Q: The target is a bacterial DUF4911 domain-containing protein: MDTQSHYFRIRREDIAYFKFIIESHEGMAVVRTKDPREAVVELMIAPGWERDVEEVLEGLRKEITLEALEPEYFSYKNGRS
The starting design is a 65-residue minibinder: MEFLSESEEEAFEDIVRRAKKRGLSKENLKRGFISLLDEIIDYGIDEETAELILERILEKIEKKQ
How does it sit on the target?

A: All structures and binding changes here are computed, not measured. Two binder helices surround target F20 with I15, V16, A19, L29, F33 and L36. Binder I15 and R18 lie against target Y17, binder E39 meets target K19, and binder S35 hydrogen-bonds to target E23. Binder R22 and R31 form salt bridges with target E63 and E26, respectively. This design is the parent until a better mutant succeeds it.

Q: Is the R22S mutant expected to keep, gain or lose binding?

A: Likely to keep it. Serine gives up the salt bridge to target E63 and only grazes target I21, but binder L24 settles against target F20, perhaps compensating. The parent stays.

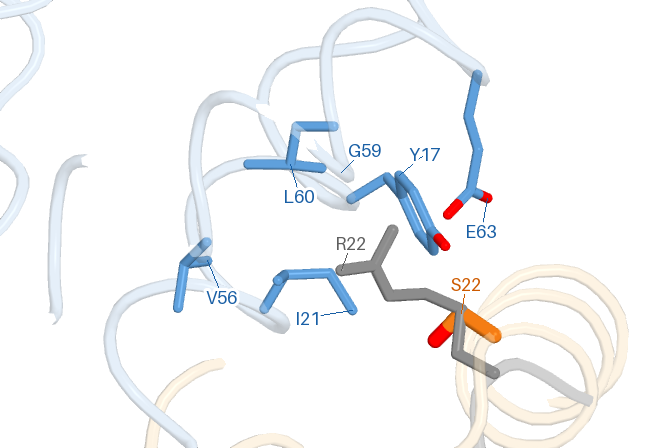
R22S near target Y17, I21 and E63, with the old side chain gray, the new one orange and target residues blue. Throughout, dashed lines are the polar contacts of just the one model drawn; a bond that most other predictions lack is treated as absent in the text.

Q: Evaluate I15W+L29I+E39D: better binder, worse binder, or equivalent?

A: A worse binder, by prediction. All three positions keep their partners, and D39 adds a salt bridge to target K19, but binder V16 and F33 lose contact with target F20. That loss may outweigh the new charge pair.

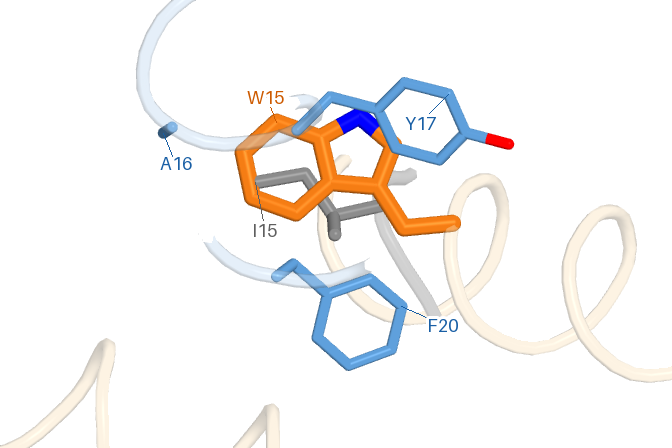
I15W beside target A16, Y17 and F20.

Q: How would R22D change engagement with the target?

A: It is predicted to weaken engagement greatly, leaving no reliable bound arrangement. An acid replaces the arginine paired with target E63, so repulsion may contribute in this parent.

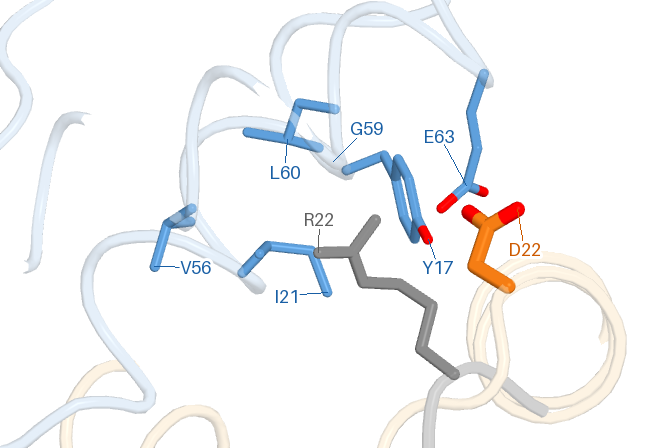
R22D overlaid on the parent's pose, near target Y17, I21 and E63.

Q: Does R22P+N28H+R31N give the target a stronger partner than the parent?

A: No, a far weaker one is expected, and its placement is uncertain. The arginines pairing with target E63 and E26 both go, and proline may distort the binder's first helix.

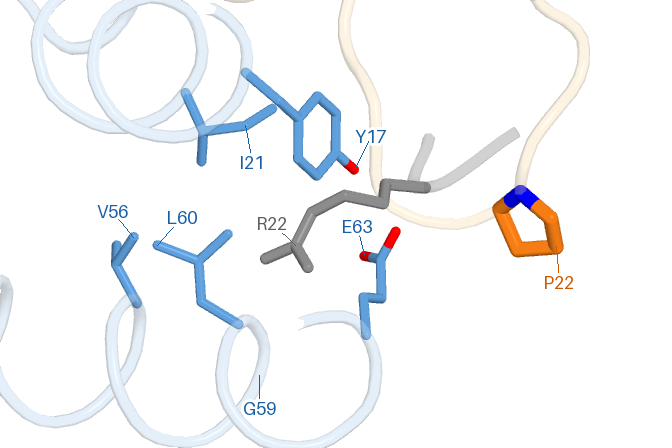
R22P overlaid on the parent's pose, near target I21 and E63.

Q: Should R18K+L24R+F33G keep, gain or lose binding?

A: Likely to lose it heavily, with no convincing fit. Glycine removes a ring that touches target F20, while L24R puts charge near that hydrophobic patch. Either could hurt, but their effects are not separated.

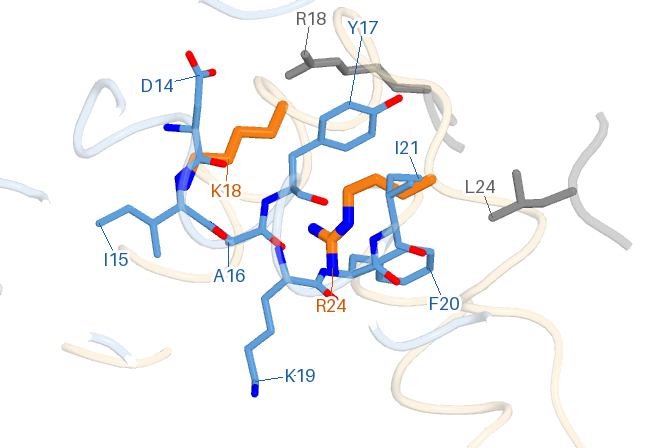
R18K and L24R on the parent's pose, near target Y17, F20 and I21.

Q: Is L29F+G32N+E39N better, worse or equivalent?

A: Far worse in the prediction, which cannot place it securely. Binder L29 touches target F20, and binder G32 skims target F20, E23 and S24, so larger residues may crowd them. E39N also removes the charge beside target K19.

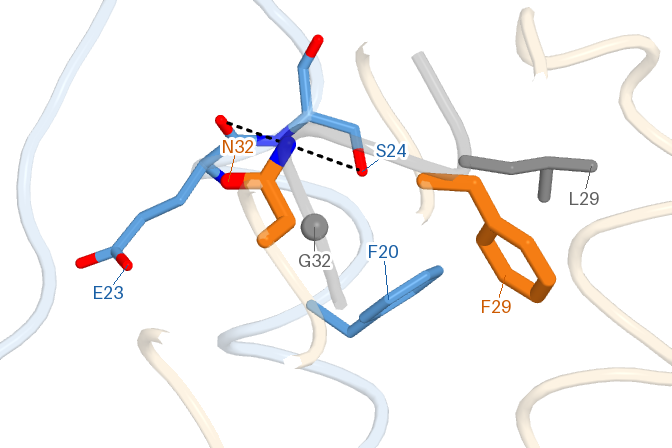
G32N and L29F near target F20, E23 and S24.

Q: What would L36V do to engagement?

A: It strengthens predicted engagement, and this mutant becomes the parent. Valine still touches target K19 and F20, though no longer target A16, and binder S35 loses its hydrogen bond to target E23. A smaller side chain may fit more easily, but the contacts alone do not explain the gain.

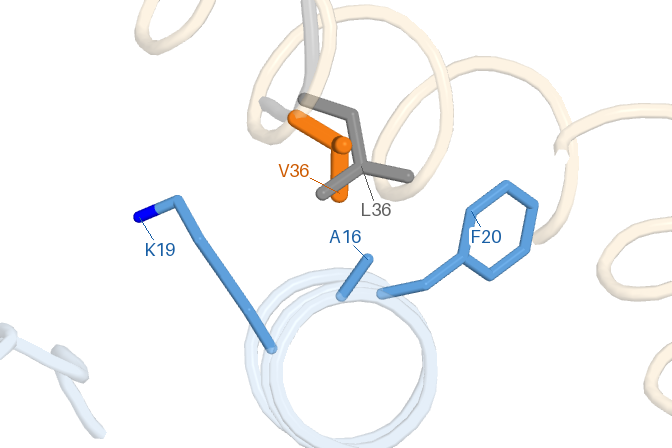
L36V beside target A16, K19 and F20.

Q: Would N28Q+E39D+D42P make a stronger partner than this parent?

A: Yes, a stronger one is predicted, and all three replacements carry forward. Binder Q28 still touches target S24, but the hydrogen bond to that residue's backbone passes from binder N28 to R31. Binder D39 retains the salt bridge to target K19 that E39 makes in the parent, while position 42 has no lasting target contact either way. No single replacement can take the credit.

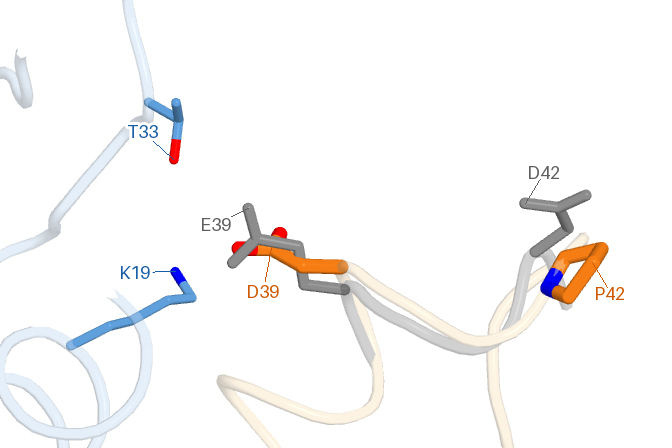
E39D and D42P with target K19 and T33.

Q: Is A19I expected to keep, gain or lose binding?

A: Likely to lose a great deal. Alanine touches target F20, whereas isoleucine also reaches target Y17 and I21. The extra contact does not explain the loss, though a branched side chain may be too bulky here.

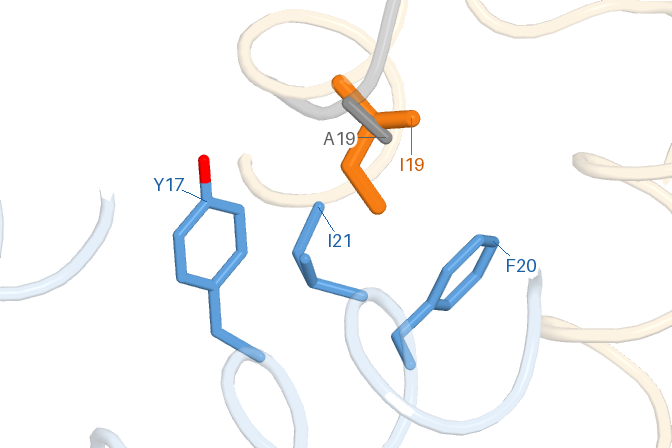
A19I beside target Y17, F20 and I21.

Q: Evaluate A11I+V16I+I34M: better, worse or equivalent?

A: Equivalent, as modelled, so the parent stays. Binder I16 meets target F20 just as valine does, and positions 11 and 34 make no consistent target contact before or after.

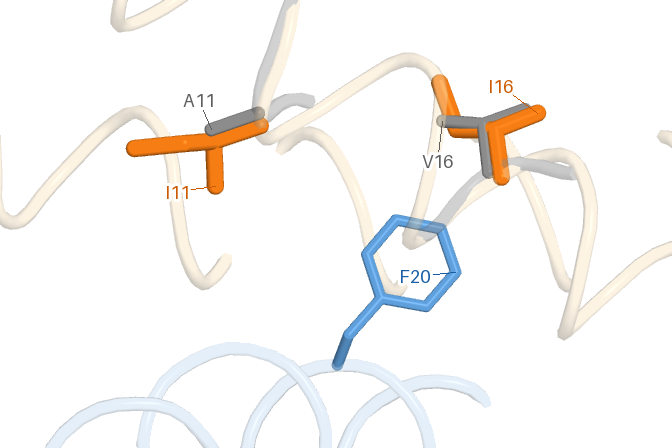
V16I and A11I with target F20.

Q: How would I15Y+R18L+R22W affect engagement?

A: It sharply weakens computed engagement. Binder L18 still touches target Y17, and new hydrogen bonds appear, including binder Y15 to the target E13 backbone and binder W22 to target Y17 and E63. However, the salt bridge to target E63 disappears, and binder F33 leaves target F20. The added bulk may disturb packing more than hydrogen bonds can repay.

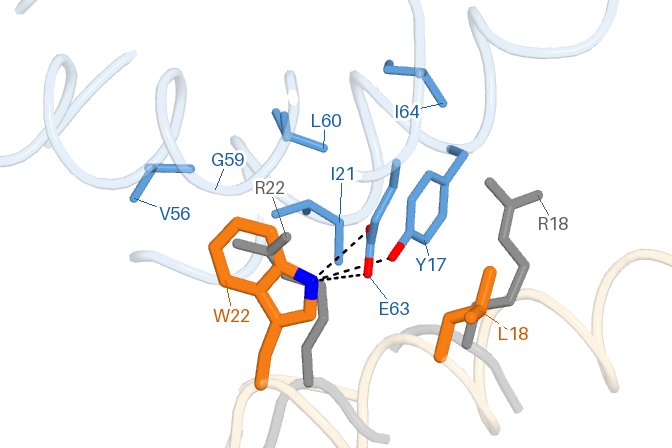
R22W and R18L near target Y17, I21, L60 and E63.

Q: Does I53L give the target a stronger partner?

A: No, an equivalent one is expected, and it is not adopted. Neither side chain at this site in the binder's third helix steadily touches the target.

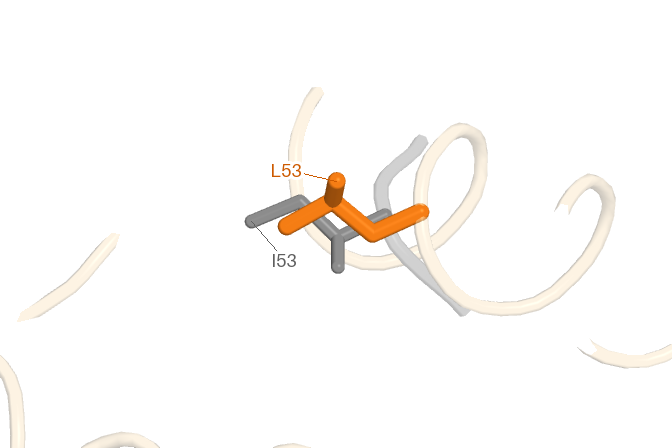
I53L, with no target residue close enough to draw.

Q: Would R18S+G32E+F33Y keep, gain or lose binding?

A: Likely to lose much of it, with no dependable pose. Serine shortens the side chain lying against target Y17, glutamate brings bulk and like charge near target E23, and tyrosine adds a hydroxyl near target F20. Any could contribute.

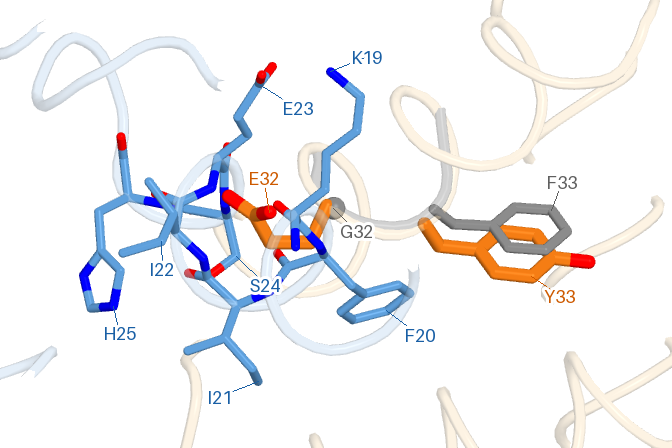
G32E and F33Y on the parent's pose, near target F20, E23 and S24.

Q: Is F3Y a better, worse or equivalent binder?

A: Equivalent, by prediction, so the parent stands. This binder loop position has no persistent target contact with either ring.

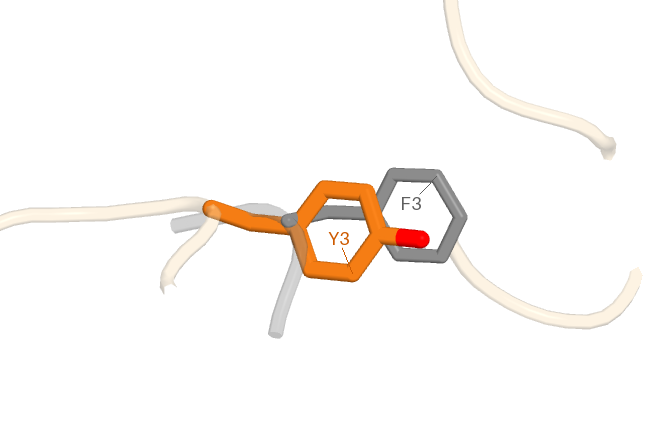
F3Y, with no target residue within drawing range.

Q: How would V16I+L24W+V36W change engagement?

A: It is expected to weaken engagement severely, and no clear binding arrangement emerges. V16I is tolerated in an earlier mutant, which points toward the tryptophans. Binder L24 only brushes target F20, I21 and S24, while V36 in this parent rests against target A16, K19 and F20. Either site may lack room for a large ring.

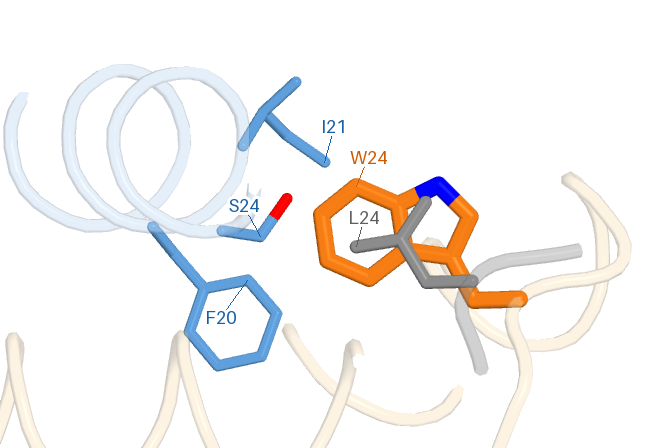
L24W near target F20, I21 and S24.

Q: Does G32Y make a stronger partner than the parent?

A: No, a much weaker one is predicted, without a trustworthy pose. Glycine's light contact with target F20, E23 and S24 probably reflects a close approach with little room for a side chain. That also fits the mutants containing G32N and G32E.

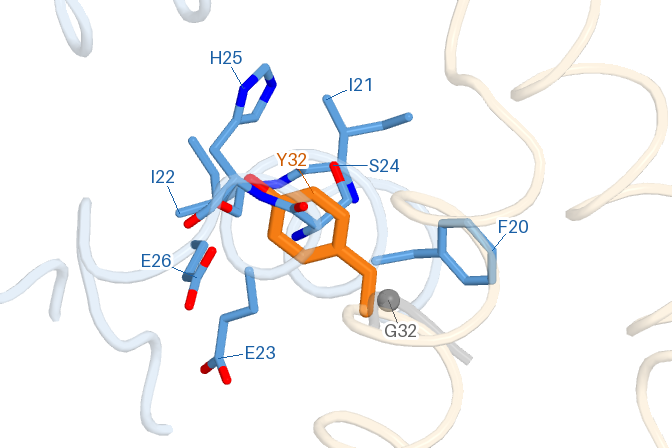
G32Y on the parent's pose, near target F20, E23 and S24.

Q: Is V16I+R18K+R22D expected to keep, gain or lose binding?

A: Likely to keep it, leaving the parent in place. Binder I16 and K18 preserve contacts with target F20 and Y17, respectively. Binder D22 trades the salt bridge for a like charge near target E63, but hydrogen-bonds to target Y17, while binder L24 gains contact with target I21. The contrast with R22D alone could reflect the newer parent or the accompanying replacements.

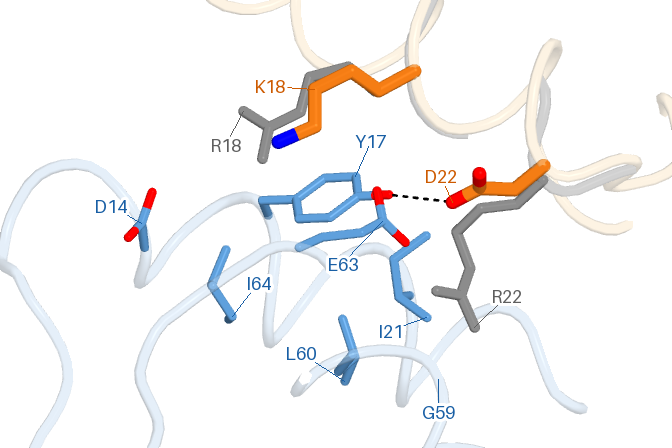
R22D and R18K near target Y17, I21 and E63.

Q: Which design comes out best overall?

A: The one carrying N28Q+L36V+E39D+D42P, which has a confidently modelled interface and is predicted to bind far better than the start: MEFLSESEEEAFEDIVRRAKKRGLSKEQLKRGFISVLDDIIPYGIDEETAELILERILEKIEKKQ

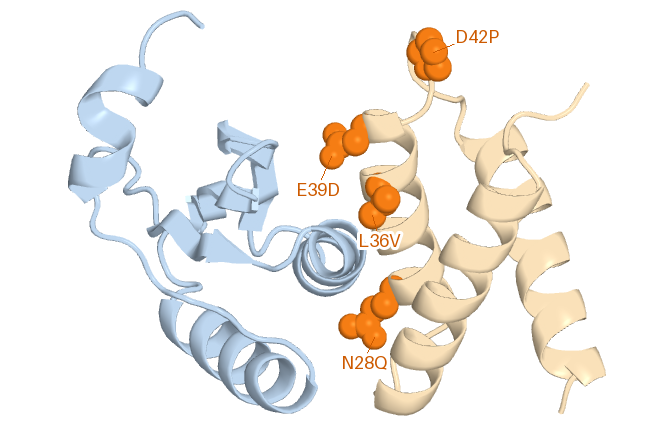
The final complex, with the target pale blue, the binder pale orange and side chains that differ from the start as orange spheres.

Q: What does this target want from a binder?

A: The predictions favor a snug hydrophobic cradle for target F20, built from binder I15, V16, A19, L29, F33 and V36. Small residues matter: alanine at 19, glycine at nearby 32, and valine over leucine at 36, although position 16 tolerates isoleucine.

Around the cradle, the favored design pairs binder D39 with target K19, binder Q28 with target S24, and binder R31 with target E26 and the S24 backbone, though none of these is tested alone. Binder R18 covers target Y17, where lysine can also serve, and binder R22 pairs with target E63, a bridge that is sometimes dispensable.

The predictions disfavor bulk at binder positions 19 and 32, probably large residues at 24 or 36, and combinations that pull binder F33 off target F20, even when they add hydrogen bonds or a salt bridge.